User: How does a nanobody grip a site made largely of loops, where greasy methionines and leucines lie among polar side chains and exposed backbone? The target is a PEP-CTERM protein-sorting domain-containing protein from Planctomycetia.

Target sequence: MKIATDFVCLAATLWAAAASAQLPPLPPMTNGDANLANNGMKHALVAYAGDALSVHLDAPPASPVTMTSGVGKSYDALFDVLEGKHFNSQHGWLPDGVLVPPAGAEVWIKRTGATTPAGAELHVYEGGMGNAMASWTMNEIYAADGAIWLWDRFMQHDLYVADLPGAYSVSFEVYLGDATTGDPLAGITPATTTFSFVVPAPEPAAAGLLLCGLLPVAAWRRGPDCLERRTTCRKS

Starting nanobody: QVQLQESGGGLVQAGGSLRLSCAASGNILSTDAVGWYRQAPGKEREFVAGIYRDNTKYADSVKGRFTISRDNAKNTVYLQMNSLKPEDTAVYYCAALEDRTFESYWGQGTQVTVSS

A model of the two together, with the target as the first chain:
């Protein structure tokens, strides 16, 4: 009886632990360069005083931030746009203290430009609190220059998604606008800032060396099928 | 690893009040983004309220009834829930997002049951 009771209790404990399994993890939102000093939130701090908005970026982490690779990865269905892409959410919006717009106004953020490598795409998805997958809407925002987004003046980290290696940036104007239409208020100076990202180039093809034999110096001068002759490479 | 612990859940009649507490095993909640989330049976987990520094945010369904606050001296975040409705019945989770590391932590949850 005691031994059977102990096994039943152990089995119930294991079942209860399995039943309490954690939510699927968020994709890694940190810096993609494997350097812990570059992890962490990077806030654009927004203030309003003297009929002007101002913005300054926190440091650290340094700009540009390095995107994380989703290549060869699978994620929860909400984040499947990240599969085969590069992404980062370290850049965020934060009030510098208490930010109170005039009555009938709100803070809006407009994309004013983007710089991408040739042929590359950059997409931005509306984030939530980064510690809960259920709060992420993942609606695409800032899809073109001039696109506006209504900010509720709470910490906001959106998800930036890129497809090719290279340097990326997105430029923004932060302004006070009509709470309903987003039309800019006259006489209030807007602020500008730029978020910068890098997608690292892939490492040189070590597979090319294996396909081309043990003579690395000559590997690039062989034909596309590499080493039909006498190498350790296999014909696929 | 930082662990979060919720407390203050229980059974309450509709129209009643409860205060939930979220404490960390270390002293990190004073600088972190902290949120309350809830999950009713058979439903997805949803955002309830959040606090970062002096800024707060609420889900529309709880605005005016719930208040999030932080006591930095106690390293504790509170959720004051007033005018409770049966629809507020759920497991309530505290979660934190650490400012310096961008790492997130979850509590194990506390049950809130609102009877009609």
């Amino acid at each position: 009886m005691k031994i059977a009771t102990d096994f039943v209790c152990l089995a119930a404990t294991l079942w209860a632990a399995a039943a309490s399994a954690q939510l699927p993890p968020l994709p890694p939102m940190t810096n993609g360069d494997a350097n812990l000093a570059n992890n962490g939130m990077k806030h654009a701090l927004v203030a309003y005083a003297g009929d002007a908005l101002s913005v300054h970026l926190d440091a650290p982490p340094a700009s540009p931030v390095t995107m994380t690779s989703g290549v060869g990865k699978s994620y929860d269905a909400l984040f499947d746009v990240l599969e085969g892409k590069h992404f980062n959410s370290q850049h965020g919006w934060l009030p510098d203290g208490v930010l109170v717009p005039p009555a009938g106004a709100e803070v809006w953020i407009k994309r004013t430009g983007a710089t991408t490598p040739a042929g590359a795409e950059l997409h931005v998805y509306e984030g939530g609190m980064g510690n809960a997958m259920a709060s992420w809407t993942m609606n695409e925002i800032y899809a073109a220059d001039g696109a506006i987004w209504l900010w509720d003046r709470f910490m906001q980290h959106d998800l930036y998604v890129a497809d090719l290696p290279g340097a990326y940036s997105v430029s923004f104007e932060v302004y006070l606008g009509d709470a309903t239409t987003g039309d800019p208020l006259a006489g209030i100076t807007p602020a500008t800032t730029t978020f910068s990202f890098v997608v690292p180039a892939p490492e040189p093809a070590a597979a090319g060396l294996l396909l081309c034999g043990l003579l690395p110096v000559a590997a690039w001068r062989r034909g596309p099928d590499c080493l039909e002759r006498r190498t350790t490479c296999r014909k696929s | 690893q930082v662990q979060l612990q919720e407390s203050g859940g229980g059974l309450v009649q509709a129209g009643g009040s409860l205060r939930l507490s979220c404490a960390a095993s270390g002293n990190i909640l004073s600088t972190d983004a902290v949120g309350w989330y809830r999950q009713a049976p058979g439903k997805e987990r949803e955002f309830v309220a959040g606090i970062y520094r002096d800024n707060t945010k609420y889900a529309d369904s709880v605005k005016g009834r719930f208040t999030i606050s932080r006591d930095n001296a106690k390293n504790t975040v509170y959720l004051q829930m007033n005018s409770l409705k049966p629809e507020d019945t759920a497991v309530y989770y505290c979660a934190a997002l650490e400012d310096r590391t961008f790492e997130s932590y979850w509590g194990q949850g506390t049950q809130v049951t609102v009877s009609s």

Expert: It has to cover the nonpolar patches without stranding polar groups away from water. All structures and binding outcomes here are computed, not measured. Numbering runs sequentially along each chain, not by an antibody scheme.

User: Binder A95, at the base of CDR3, has no steady target contact. How would binding shift with A95L?

Expert: It would probably not shift. Leucine finds no lasting partner either, so the starting nanobody remains the working design.

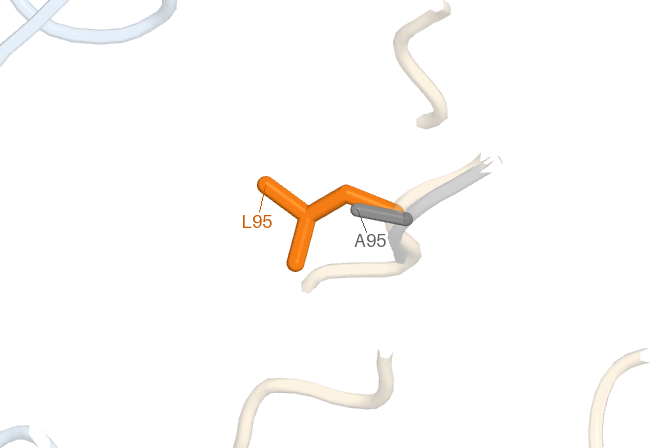
A95L, with the old binder laid onto the new pose and no target residue near enough to draw; close-ups show old side chains gray, new ones orange and target residues blue. Only one of the repeated predictions is pictured each time, with dashes for its possible hydrogen bonds; the text follows the consensus of the predictions, so the two can differ.

User: I51 in CDR2 grazes target F154. After I51F, is binding more or less avid?

Expert: Apparently neither, in the prediction. The ring makes no steady target contact, and I51 stays.

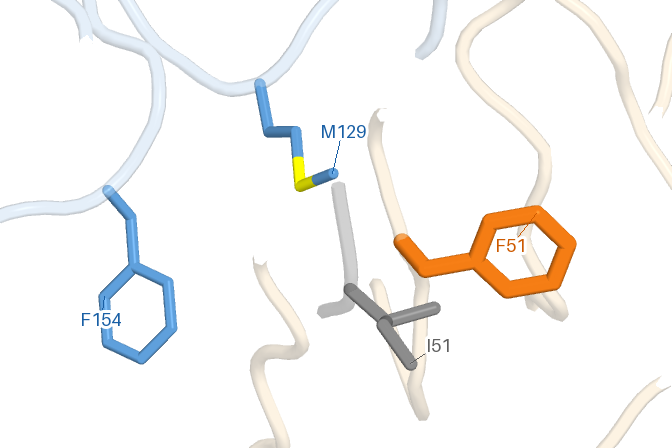
I51F with target M129 and F154.

User: F102 in CDR3 lies against target M29, G40, M41, S89 and Q90. What does F102L do to the bound state?

Expert: The modelled bound state is essentially unaltered. Leucine keeps M29, G40 and M41, trading S89 and Q90 for T30, so an aromatic ring seems dispensable here. The substitution is not kept.

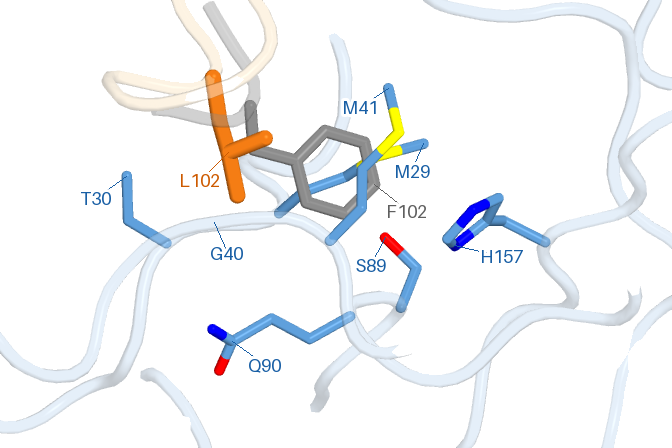
F102L with target M29, T30, G40, M41, S89, Q90 and H157.

User: G50 in CDR2 only brushes target F154. How would binding respond to G50R?

Expert: It would likely weaken. Arginine reaches target M129, and binder R53 gains a salt bridge to target D58, but placing a charge against a nonpolar patch may cost more than these return. G50 stays.

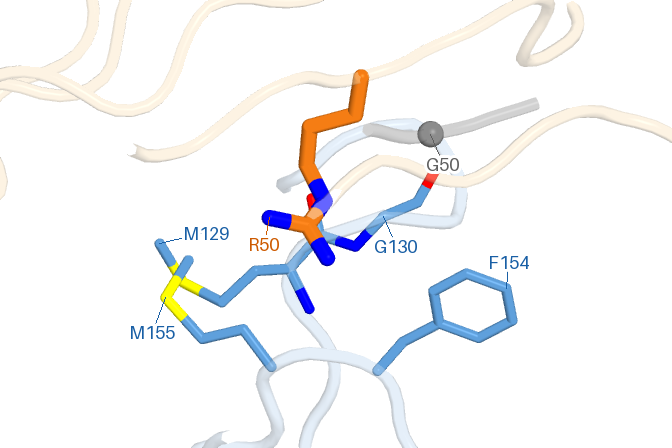
G50R with target M129, G130, F154 and M155.

User: What about I51G+Y52R+R100Y? I51 skims target F154, Y52 rests on target H43, L94 and M155, and R100 lightly touches target N39 and G40.

Expert: Predicted binding is far less avid, and the variant is dropped. It has no reliable placement on the target, so there are no new contacts to read. Swapping Y52's ring for a charge is a plausible cause, but the substitutions cannot be separated.

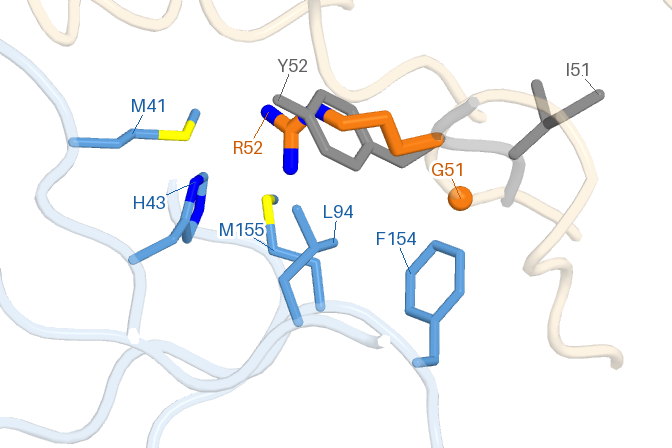
Y52R and I51G, laid onto the earlier design's pose, with target M41, H43, L94, F154 and M155.

User: A96 in CDR3 has no regular partner on the target. How would you characterise A96L?

Expert: The computed bound state is about as stable as before. The larger side chain still makes no steady contact, and the working design stands.

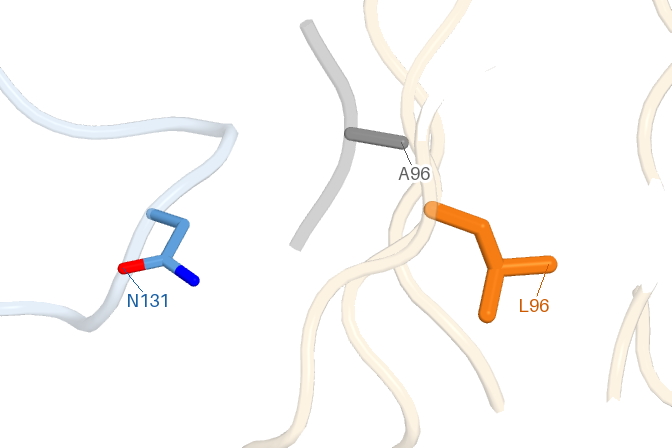
A96L with target N131.

User: How would binding shift with G50L+T56S+F102W? G50 and T56 just reach target F154, while F102 covers the target patch around M29, M41 and Q90.

Expert: It would probably stay level, so none is adopted. L50 settles against F154, and S56 still grazes it. W102 adds target T30 and H157 and hydrogen-bonds to the N39 backbone, while the R53 bridge to target D58 reappears. Extra contacts need not mean a better design.

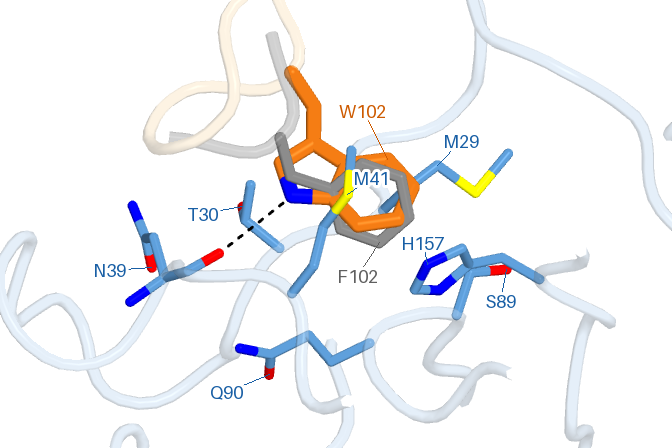
F102W with target M29, T30, N39, M41, S89, Q90 and H157.

User: L97 in CDR3 leans on target M41. After L97H, does the nanobody bind more or less avidly?

Expert: More avidly, the prediction suggests, and this becomes the working design. The pose shifts, H97 lies against target M129, and binder S104 gains a hydrogen bond to the target N131 backbone. The benefit may come from this reseating as much as from histidine itself.

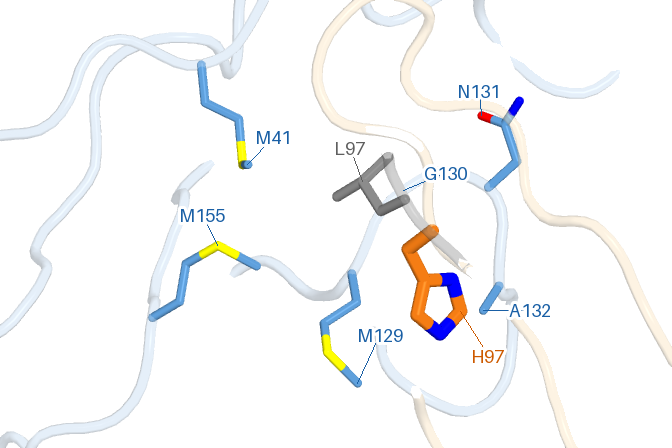
L97H with target M41, M129, G130, N131, A132 and M155.

User: With H97 in place, I51 still only grazes target F154. What is the impact of I51F now?

Expert: The modelled bound state is strongly destabilised, so I51 stays. F51 is just as marginal a contact, but binder Y52 loses target F154 and binder K57 loses target D152. The bulkier ring may displace its CDR2 neighbours in this pose, although the earlier design tolerated it.

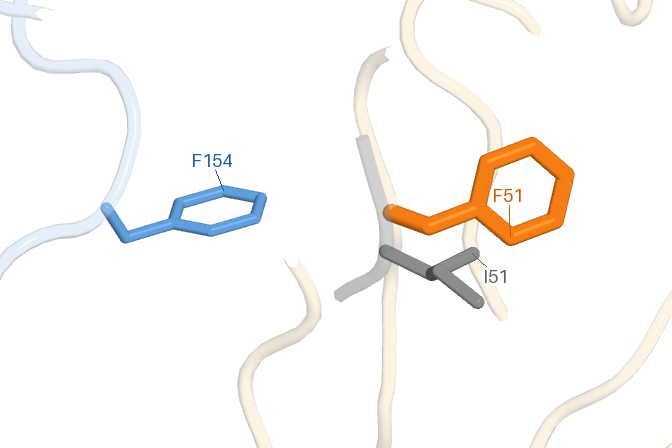
I51F with target F154.

User: How would binding change with A33P+H97L+F102N? A33 in CDR1 brushes target M129 and M155, H97 rests on M129, and F102 meets target M29, G40, M41, Q90 and G130.

Expert: It would probably strengthen, and all three are carried forward. In a shifted pose, P33 contacts M41 and M155, L97 meets M29, and N102 lies by target P28 and M29, hydrogen-bonding to the M29 backbone. Binder D99 gains target G40, and W106 moves from target A132 to N131, while S104 loses its hydrogen bond. Proline may suit the methionines and asparagine the exposed backbone, but no single substitution can take the credit.

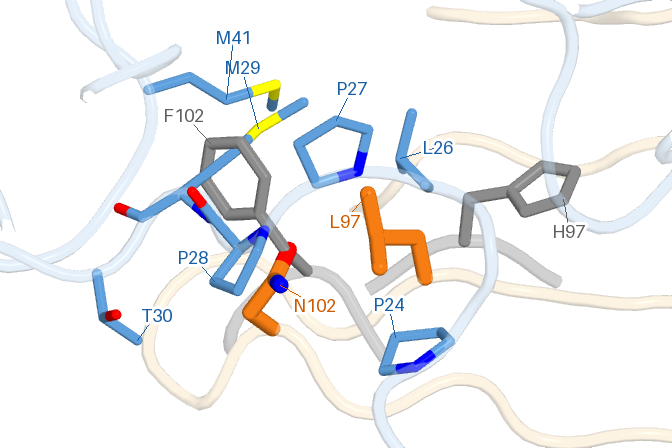
F102N and H97L with target P24, L26, P27, P28, M29, T30 and M41.

User: Y52 now spans target M41, H43, L94, F154 and M155. Is binding more or less avid after Y52I?

Expert: Much less avid, by the prediction, so Y52 stays. Isoleucine retains L94, F154 and M155 but misses M41 and H43. As the pose moves, binder L97 trades target M29 for M41, F47 loses target M129, and N102 loses target P28. Hydrophobicity alone seems insufficient here; the broad, flat ring probably helps seat the binder.

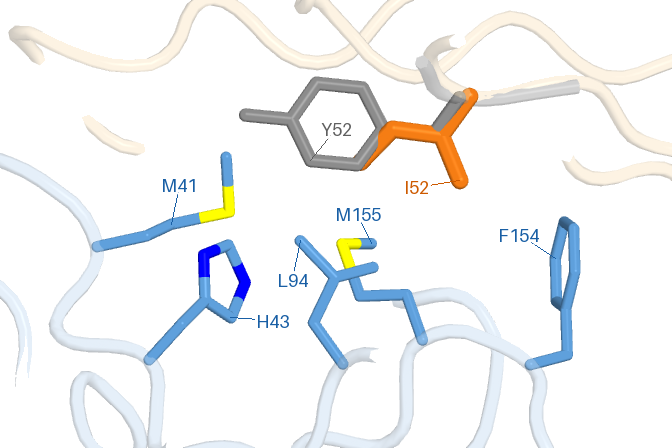
Y52I with target M41, H43, L94, F154 and M155.

User: Next door, I51 keeps its faint contact with target F154. How does I51T affect the bound state?

Expert: It is predicted to be destabilised, and threonine is not kept. T51 has no steady contact, the pose shifts, and binder Y52, N55 and K57 lose target F154, P95 and D152 respectively. As with the second I51F variant, the neighbours suffer, suggesting that isoleucine helps hold CDR2 in shape.

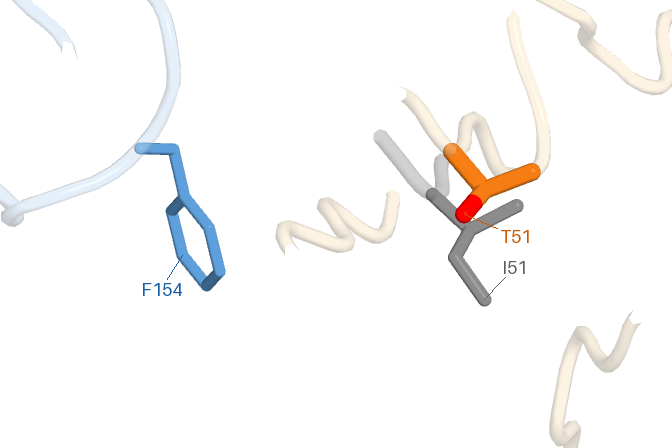
I51T with target F154.

User: Binder A95 still has no steady target contact. How would binding shift with A95L in the present working design?

Expert: It would probably strengthen, and L95 is carried forward. It touches target M129, N131 and A132 only lightly, but the pose shifts and binder L97 gains target M41, M129 and G130. Meanwhile binder P33 and Y52 lose M41, and F47 loses M129. The gain is likely indirect, through the seating of CDR3, and depends on context, since the same substitution was neutral at the start.

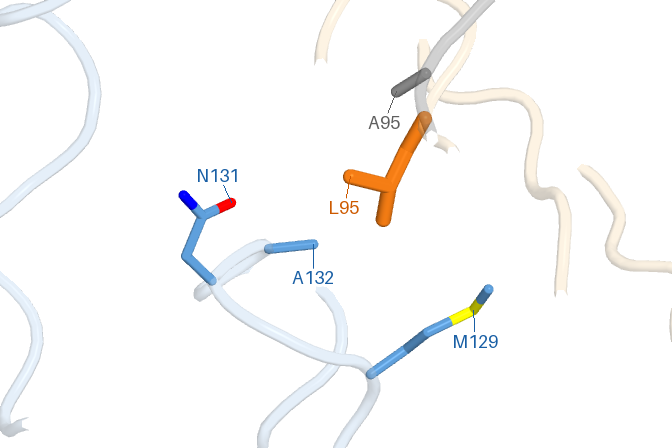
A95L with target M129, N131 and A132.

User: And L95A+E98R+N102F? L95 skims target M129, N131 and A132, E98 has no steady contact, and N102 touches target M41 and hydrogen-bonds to the M29 and N39 backbones.

Expert: The nanobody is expected to bind less avidly, so the variant is dropped. Neither A95 nor R98 holds a contact. F102 covers target M29, T30, G40, M41 and Q90 but cannot make asparagine's side-chain hydrogen bonds. The pose shifts: binder P33, F47 and Y52 regain target M41, M129 and H43 respectively, while L97 loses M41, M129 and G130. Undoing A95L plausibly contributes, though the effects are entangled.

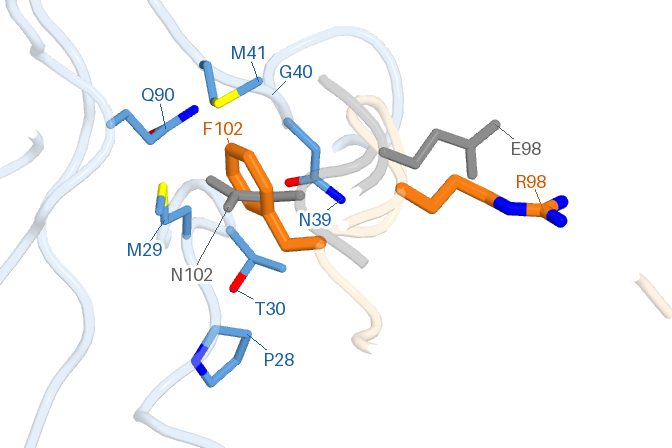
N102F and E98R with target P28, M29, T30, N39, G40, M41 and Q90.

User: Which design comes out best overall?

Expert: The one carrying A33P+A95L+F102N, with position 97 back at leucine. Its predicted binding is far better than the starting nanobody's, and its interface is modelled with confidence.

Final nanobody: QVQLQESGGGLVQAGGSLRLSCAASGNILSTDPVGWYRQAPGKEREFVAGIYRDNTKYADSVKGRFTISRDNAKNTVYLQMNSLKPEDTAVYYCLALEDRTNESYWGQGTQVTVSS

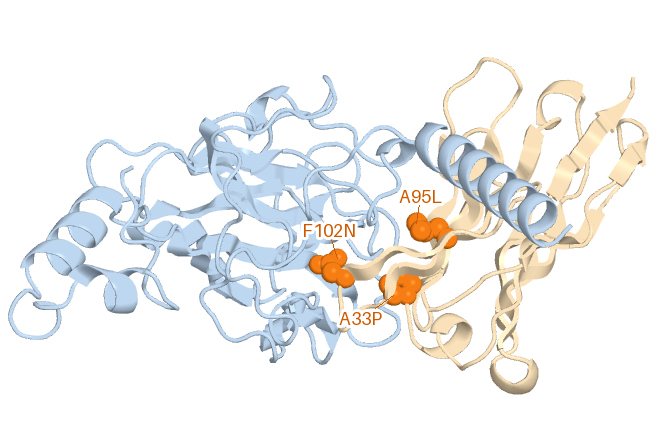
The final complex, target pale blue and binder pale orange, with side chains that differ from the start as orange spheres.

User: What does this target want from a binder?

Expert: In CDR2, the predictions favor aromatic Y52 against target L94, F154 and M155, with I51 supporting it. Beside them, binder K57 forms a salt bridge with target D152, and N55 hydrogen-bonds to the target G97 backbone.

Around the methionines they favor nonpolar side chains: binder P33 on target M155, and L97 on target M41 and M129, with L95 nearby. Exposed target backbone is met by hydrogen bonds, from binder N102 to M29 and N39, from S104 to N131, and from the main chain of D99 and R100 to M41 and G40. Framework Y37, R45 and W106 cover target L23 and A132. P33 and N102 arrived together, so their separate worth is uncertain.

The predictions disfavor arginine at binder position 50, losing the ring at 52, and replacing I51 once the pose has shifted. Added bulk at 96, or at 102 alongside other changes, brings no computed gain, and a substitution that is neutral in one design can help or harm in another.